# Mutating a minibinder against a PD(D/E)XK endonuclease domain-containing protein

The starting design is an 87-residue minibinder that lays one of its strands alongside a strand of its target, a PD(D/E)XK endonuclease domain-containing protein.

Target sequence: MRLIGIPASAVQRAKAKADEMGLLNDSITSGHGNVAGFVGEEVARFVMGGAEKNTFDYDLILDDGSRVDVKTKRTKAKPQPHYDCSVAAYNTRQNCDVYAFVRVHNDLKIAWFLGVYPKDAYYRDARFLRRGEVDQANNFTVKADCYNLSIDKLYTFSA

Starting design: MTKDFLLESVTVKLDDDIKVEIELYERRSSNYTIPYAVARVYYDGDDDSEEFILWDDDDDKDLIDAARELLEIILDDDDDYEISLDR

Predicted structure:
């Protein structure tokens, strides 16, 4: 994984996008979670060099035409290699080629670009977890059916 | 075609036991450039380094100074970056 500083300009753009989305959705918490998601897209775009597309199915398109969906999560602590990435089962319908995983610190000053994984390989290699199941490796109860893969299984991205 | 060009490199001591190398790069393509800094943190007696990268779209930004300032903040708040489950 790579430690990435988040410039104030990226946070400002993410907040503007979150405000616009919050006006459309009228959600108190969506603005807060949306900011981290848009910051994660900024981070992934910098690392991967792709163009922003922000469709329902994917967020970036790379120079080789690969469609990237960016999965961002907020954290209060550095992610460890044995922690899991998670993709909710209802997201399996998205038409993308690659997942990119980003963790954004709650202060919005730093992020970790965890790595990438081909979509089809992700669903072959991930563990399926049911809602209500206890994920003992990470000591939490699963909130929705999901596919989890250890961070240390991710591919690094080199430009 | 995208290429990364090293523009500048500095070494800074943040503490008696901490050395930082900061490299300023520019990523160039036919239609755009993106400046970024790579900071590598070396602890006394340790051959391994931790790497930190900061970009900004603002060409007037002093990224070497910005990277140093952010790194000093990160190092001062290191306990906030210890392992925990965040779900």
């Amino acid at each position: 994984m790579r430690l990435i500083g988040i410039p104030a300009s990226a946070v400002q753009r993410a907040k503007a996008k979150a405000d616009e989305m919050g006006l459309l959705n009228d959600s108190i918490t969506s603005g807060h979670g949306n900011v981290a998601g848009f910051v994660g897209e900024e981070v992934a775009r910098f690392v991967m060099g792709g163009a922003e597309k922000n469709t329902f199915d994917y967020d970036l398109i790379l120079d080789d035409g690969s469609r990237v969906d960016v999965k961002t999560k907020r954290t209060k602590a550095k992610p460890q290699p044995h922690y899991d990435c998670s993709v909710a089962a209802y997201n399996t319908r998205q038409n993308c080629d690659v997942y990119a995983f980003v963790r954004v610190h709650n202060d919005l000053k730093i992020a970790w670009f965890l790595g990438v994984y081909p979509k089809d390989a992700y669903y072959r290699d991930a563990r399926f977890l049911r809602r209500g199941e206890v994920d003992q490796a990470n000591n939490f109860t699963v909130k929705a059916d999901c596919y989890n893969l250890s961070i240390d299984k991710l591919y690094t991205f080199s430009a | 075609m995208t290429k990364d060009f090293l523009l500048e490199s500095v070494t800074v001591k943040l503490d008696d036991d901490i050395k930082v190398e900061i490299e300023l790069y520019e990523r160039r393509s036919s239609n755009y450039t993106i400046p970024y800094a790579v900071a590598r943190v070396y602890y006394d007696g340790d051959d391994d380094s931790e790497e930190f990268i900061l970009w900004d779209d603002d060409d007037d930004k002093d990224l070497i100074d910005a990277a140093r300032e952010l790194l000093e903040i990160i190092l001062d708040d290191d306990d906030d970056y210890e392992i925990s489950l965040d779900r």

The binder's Ile53 pairs through backbone hydrogen bonds with target Leu3 and Gly5, while its Trp55 rests among target Ile4, Pro7, Glu42, Val43 and Phe46. Binder Ile34 and Tyr36 also meet Phe46, and binder Asp57 forms a salt bridge with target Arg13. The binder's Leu70, Ile74 and Tyr81 gather around target Ile110.

All structures and outcomes here are computed predictions, with nothing measured in a lab. Each mutant is compared with its parent, the best design so far.

## Mutant 1

Q: What happens on changing leucine 54 to glycine and leucine 85 to glutamine?

A: Predicted affinity falls sharply, and the parent stays. Leu54 lies against target Gly5 and Pro7, and Leu85 against target Asn138, but the mutant cannot be placed reliably. Glycine may loosen the pairing strand as well as removing a side chain, though either mutation could be responsible.

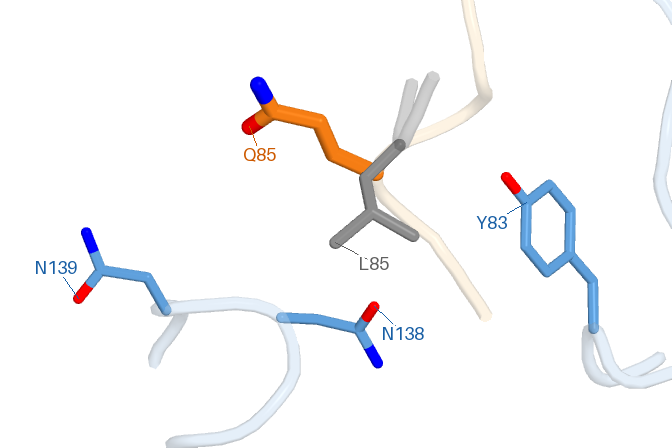
Leucine 85 to glutamine, with the old side chain gray, the new one orange, and target Tyr83, Asn138 and Asn139 blue. Here and below, any dashes link polar atoms that lie close in one sampled model; a bond that most other predictions lack is treated as absent in the text.

## Mutant 2

Q: What about threonine 2 to isoleucine with tyrosine 32 to phenylalanine?

A: Computed binding goes up, and this becomes the parent. Thr2 has no lasting contact, whereas Ile2 reaches target Met48, Gly49 and Ala159. Tyr32 only grazes target Gly49, whereas Phe32 settles against it and target Arg45 and Phe46. The binder shifts, and its Arg27 gains contacts with target Phe46 and Val47 while nearing the like-charged target Arg2. Both new side chains are less polar, which probably suits this largely nonpolar helix end.

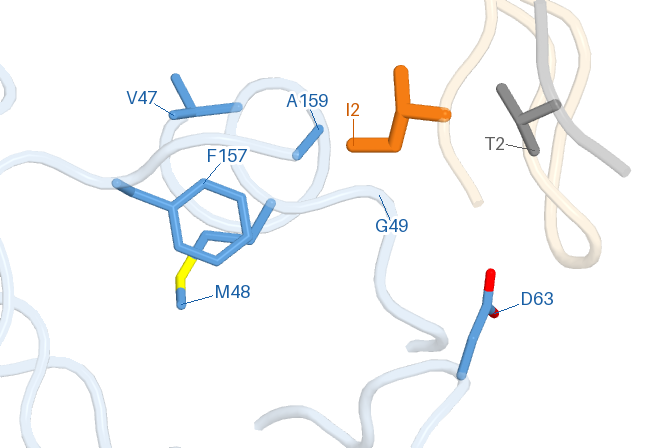
Threonine 2 to isoleucine, beside target Met48, Gly49 and Ala159.

## Mutant 3

Q: How does serine 30 to threonine fare alongside aspartate 57 to tryptophan?

A: The mutant is predicted to bind worse and is dropped. Thr30 keeps serine's hydrogen bond to target Asp63. Trp57 trades salt bridges with target Arg13 and Arg45 for packing against those arginines and Phe46, plus a hydrogen bond to target Glu42, and the binder shifts. A bulky ring may suit this charged spot less than a short acid does.

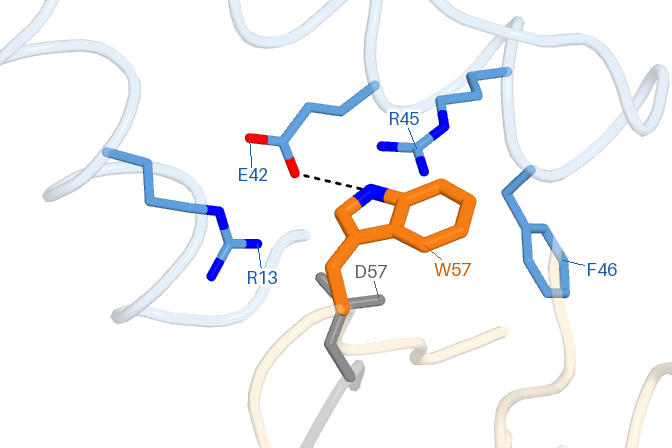
Aspartate 57 to tryptophan, among target Arg13, Glu42, Arg45 and Phe46.

## Mutant 4

Q: What follows from tryptophan 55 to valine and tyrosine 81 to phenylalanine?

A: Computed binding goes down steeply, so neither is kept. Of the broad target patch that Trp55 covers, Val55 retains only Phe46. Phe81 still meets target His105 and Ile110 and adds Lys78 and Trp112, but lacks tyrosine's hydrogen bond to target Asp107. Losing the large indole ring seems the greater cost, although it is not tested alone.

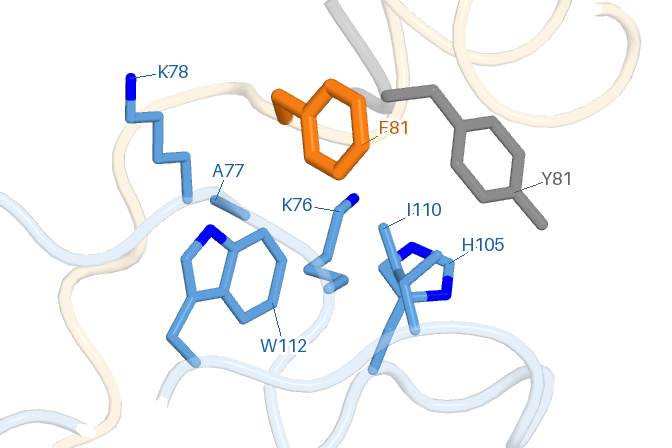
Tyrosine 81 to phenylalanine near target Lys78, His105, Ile110 and Trp112, with the old binder overlaid on the new pose.

## Mutant 5

Q: What is the effect of aspartate 56 to glutamate plus leucine 70 to isoleucine?

A: Predicted affinity is about the same, and the parent stands. Glu56 only brushes target Pro7 and Ser9, where Asp56 packs and hydrogen-bonds. In the binder's helix, Ile70 keeps target Ile110 and adds Gly5. Small gains and losses may cancel.

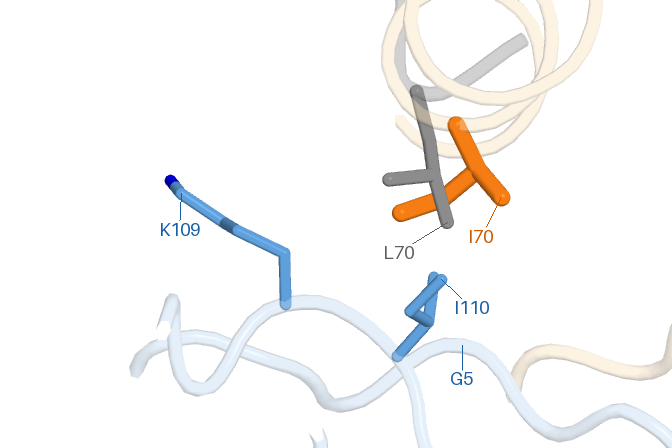
Leucine 70 to isoleucine, with target Gly5, Lys109 and Ile110.

## Mutant 6

Q: And serine 29 to threonine with aspartate 48 to glutamate?

A: Predicted affinity rises, and both loop mutations carry forward. Thr29 stays against target Gly49 but loses serine's hydrogen bond to its backbone. Binder position 48 has no stable contact in either form, so the contacts do not explain the gain.

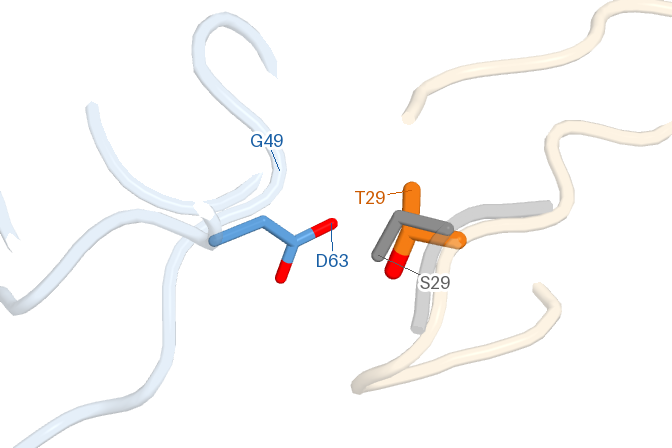
Serine 29 to threonine, next to target Gly49 and Asp63.

## Mutant 7

Q: What comes of phenylalanine 32 to methionine and isoleucine 74 to leucine?

A: By the model, this mutant is less likely to bind, and it is set aside. Leu74 meets target Ile110 as isoleucine does. Met32 keeps target Arg45 but gives up Phe46 and Gly49, and the binder's Asn31 loses its hold on target Gly49, Gly50 and Asp63. The rigid phenyl ring may help seat the whole loop.

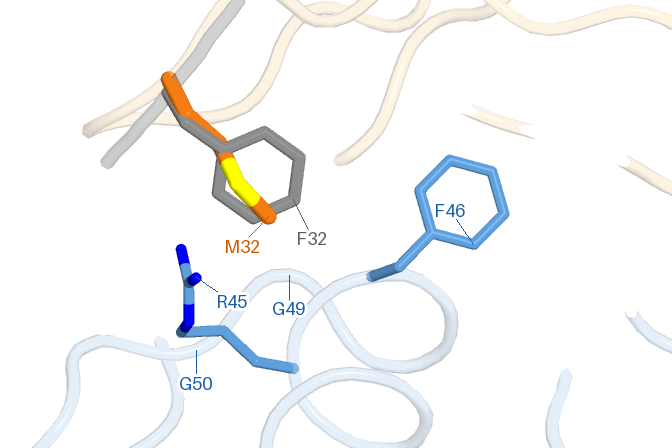
Phenylalanine 32 to methionine, with target Arg45, Phe46, Gly49 and Gly50.

## Mutant 8

Q: How does the design respond to phenylalanine 32 to isoleucine and tyrosine 81 to isoleucine?

A: Predicted affinity is far lower, and the parent remains. Phe32 lies on target Arg45, Phe46 and Gly49, and Tyr81 engages target Lys78, His105, Asp107 and Ile110, yet neither isoleucine holds any contact. Being hydrophobic is apparently not enough: a short, branched side chain may lack a ring's reach at one or both sites.

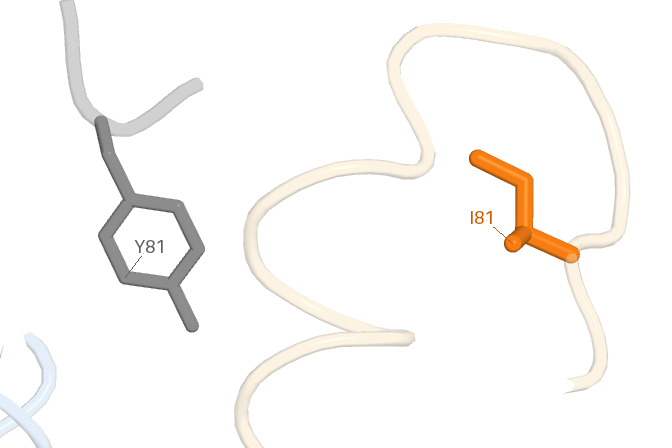
Tyrosine 81 to isoleucine, with the old binder overlaid on the new pose and no target residue in drawing range.

## Mutant 9

Q: What do isoleucine 34 to leucine and aspartate 59 to proline do?

A: This mutant is predicted to bind better and takes over as parent. Ile34 rests on target Phe46, while Leu34 only skims that residue and Arg45. Binder position 59 makes no regular contact before or after. Proline might stiffen its loop, but the contacts leave the result unexplained.

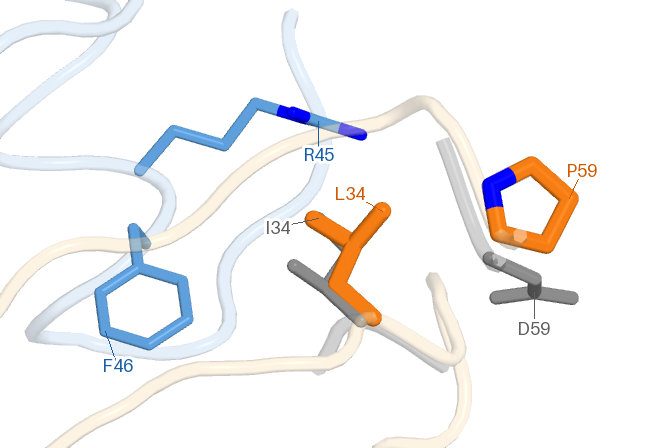
Isoleucine 34 to leucine and aspartate 59 to proline, with target Arg45 and Phe46.

## Mutant 10

Q: What about arginine 28 to valine together with tyrosine 36 to phenylalanine?

A: Computed binding hardly moves, and neither is adopted. Neither Arg28 nor Val28 engages the target, and Phe36 leans on target Phe46 as Tyr36 does. The hydroxyl therefore looks dispensable here.

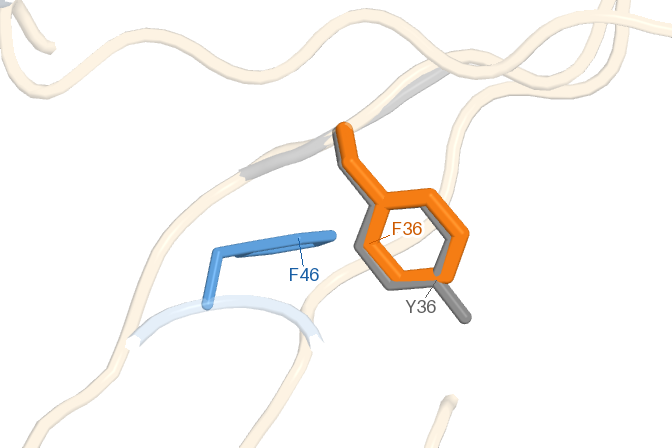
Tyrosine 36 to phenylalanine, beside target Phe46.

## Mutant 11

Q: What happens with isoleucine 64 to glutamate and leucine 70 to histidine?

A: Predicted affinity falls, so the parent is retained. His70 exchanges leucine's contact with target Ile110 for one with Gly5, and hydrogen-bonds to the target backbone at Ile6 and Lys109. These bonds may not repay the cost of burying a polar ring. Glu64, like Ile64, has no steady partner on the target, but it could unsettle the binder's helix.

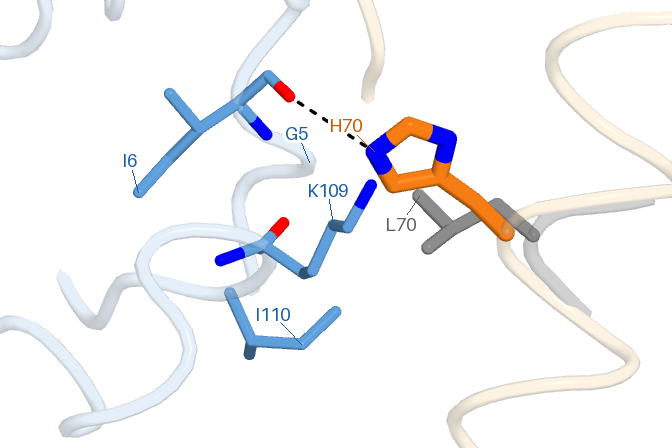
Leucine 70 to histidine, among target Gly5, Ile6, Lys109 and Ile110.

## Mutant 12

Q: How do leucine 54 to phenylalanine and isoleucine 83 to valine fare?

A: Computed binding goes down, and both are discarded. Phe54 adds target Pro7 to leucine's contact with Gly5, and Val83 grazes target Ala77 where Ile83 holds nothing. The contacts do not account for the decline, a reminder that touching more of the target need not help.

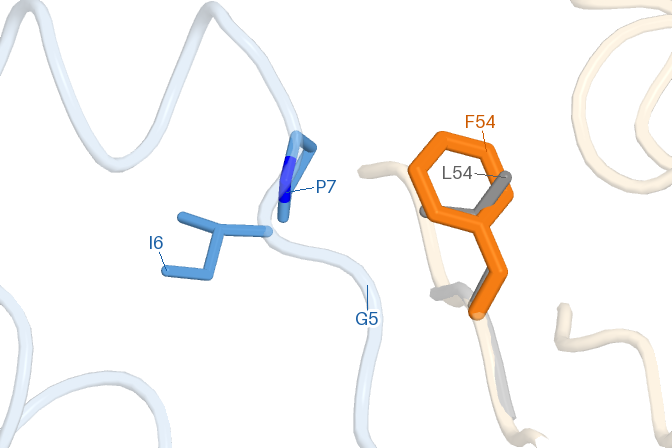
Leucine 54 to phenylalanine, alongside target Gly5, Ile6 and Pro7.

## Mutant 13

Q: What follows from phenylalanine 32 to threonine and leucine 85 to lysine?

A: The mutant is predicted to bind far worse and goes no further. Thr32 loses the ring's contacts with target Arg45, Phe46 and Gly49, and the binder's Arg27, Thr29 and Ser30 lose contacts too. Since neither Leu85 nor Lys85 engages the target here, the missing ring is the likelier cause.

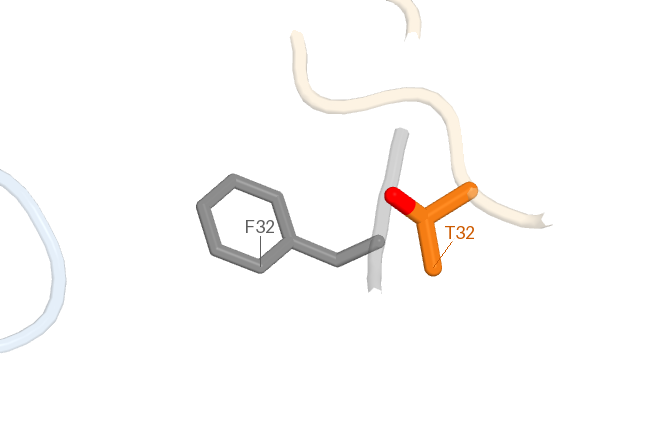
Phenylalanine 32 to threonine, with the old binder overlaid on the new pose and no target residue near enough to draw.

## Mutant 14

Q: What is the effect of phenylalanine 52 to serine plus glutamate 82 to asparagine?

A: Predicted affinity holds roughly level, and the parent stays. Ser52 only brushes target Leu3, against which Phe52 packs, and Asn82 drops glutamate's faint contacts with target Lys76, Ala77 and Lys78. Neither original side chain seems essential, though the binder's Ile74 may compensate by reaching target Leu3.

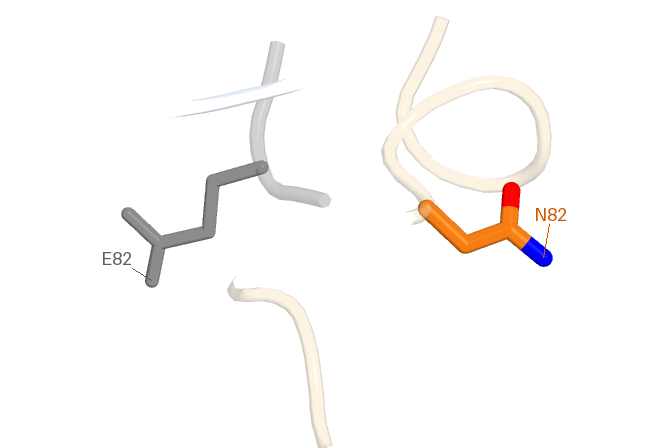
Glutamate 82 to asparagine, with the old binder overlaid on the new pose and no target residue close enough to show.

## Mutant 15

Q: And phenylalanine 52 to tyrosine with aspartate 57 to glutamate?

A: Predicted affinity is lower, so neither carries forward. Tyr52 preserves the contact with target Leu3. Glu57 keeps the salt bridge to target Arg13 and adds one to Arg45, but loses the hydrogen bond to target Ser9 and approaches the negatively charged target Glu42. The longer acid may fit less well, though the new hydroxyl on Tyr52 could also matter.

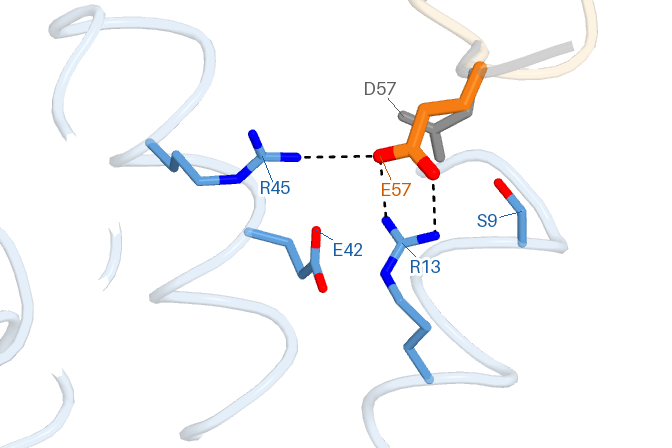
Aspartate 57 to glutamate, among target Ser9, Arg13, Glu42 and Arg45.

## Mutant 16

Q: What comes of aspartate 4 to methionine and aspartate 57 to tryptophan?

A: The mutant is much less likely to bind, by the model, and the parent is kept. Asp4 has no stable target contact, while Asp57 bonds with target Ser9 and Arg13. No dependable pose emerges, so the new contacts are unknown. Losing Asp57 plausibly hurts, and Met4 may add to the damage.

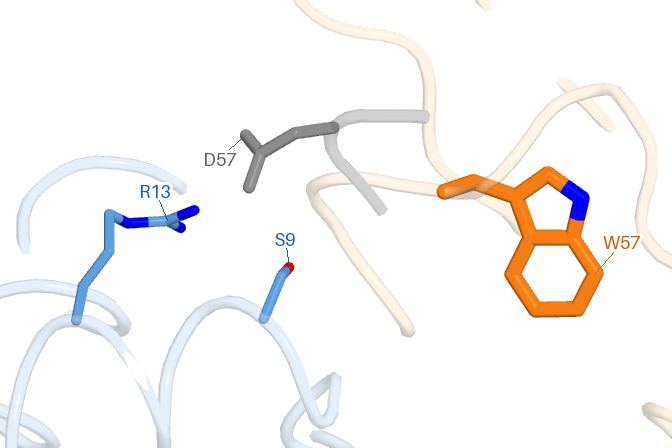
Aspartate 57 to tryptophan near target Ser9 and Arg13, with the mutant overlaid on the parent's pose.

## What this target wants from a binder

The best design overall is mutant 9, which is predicted to bind far better than the start and has a confidently modelled interface. It carries threonine 2 to isoleucine, serine 29 to threonine, tyrosine 32 to phenylalanine, isoleucine 34 to leucine, aspartate 48 to glutamate and aspartate 59 to proline.

Final design: MIKDFLLESVTVKLDDDIKVEIELYERRTSNFTLPYAVARVYYDGDDESEEFILWDDDPDKDLIDAARELLEIILDDDDDYEISLDR

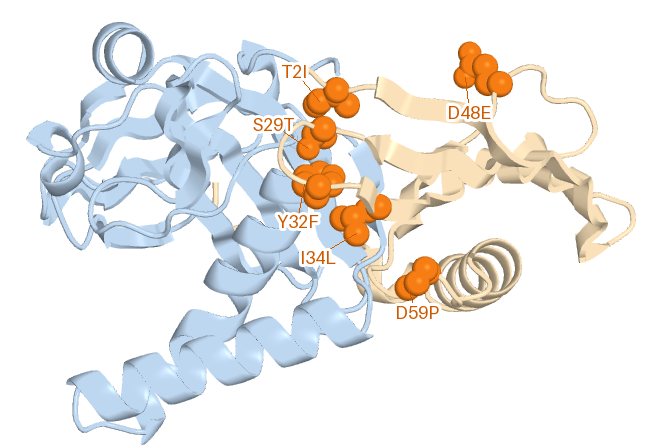
The final complex, with the target pale blue, the binder pale orange and side chains that differ from the start as orange spheres.

Because the mutations come in pairs, each position's role is an inference. The predictions favor a binder strand that pairs with target Leu3 and Gly5 through Ile53, followed by leucine at 54 and a broad tryptophan at 55. Around target Phe46 to Gly49, they favor phenylalanine at binder position 32 and a nonpolar isoleucine at 2. They also favor a short acid at binder position 57, facing target Ser9 and Arg13, and aliphatic side chains at binder positions 70 and 74, joining Tyr81 around target Ile110.

Binder positions 28, 52 and 82 look more tolerant. The changes to avoid, by these predictions, are a nonaromatic residue at 32, glycine or phenylalanine at 54, a small side chain at 55, a longer or bulkier one at 57, histidine at 70, and replacing the tyrosine at 81.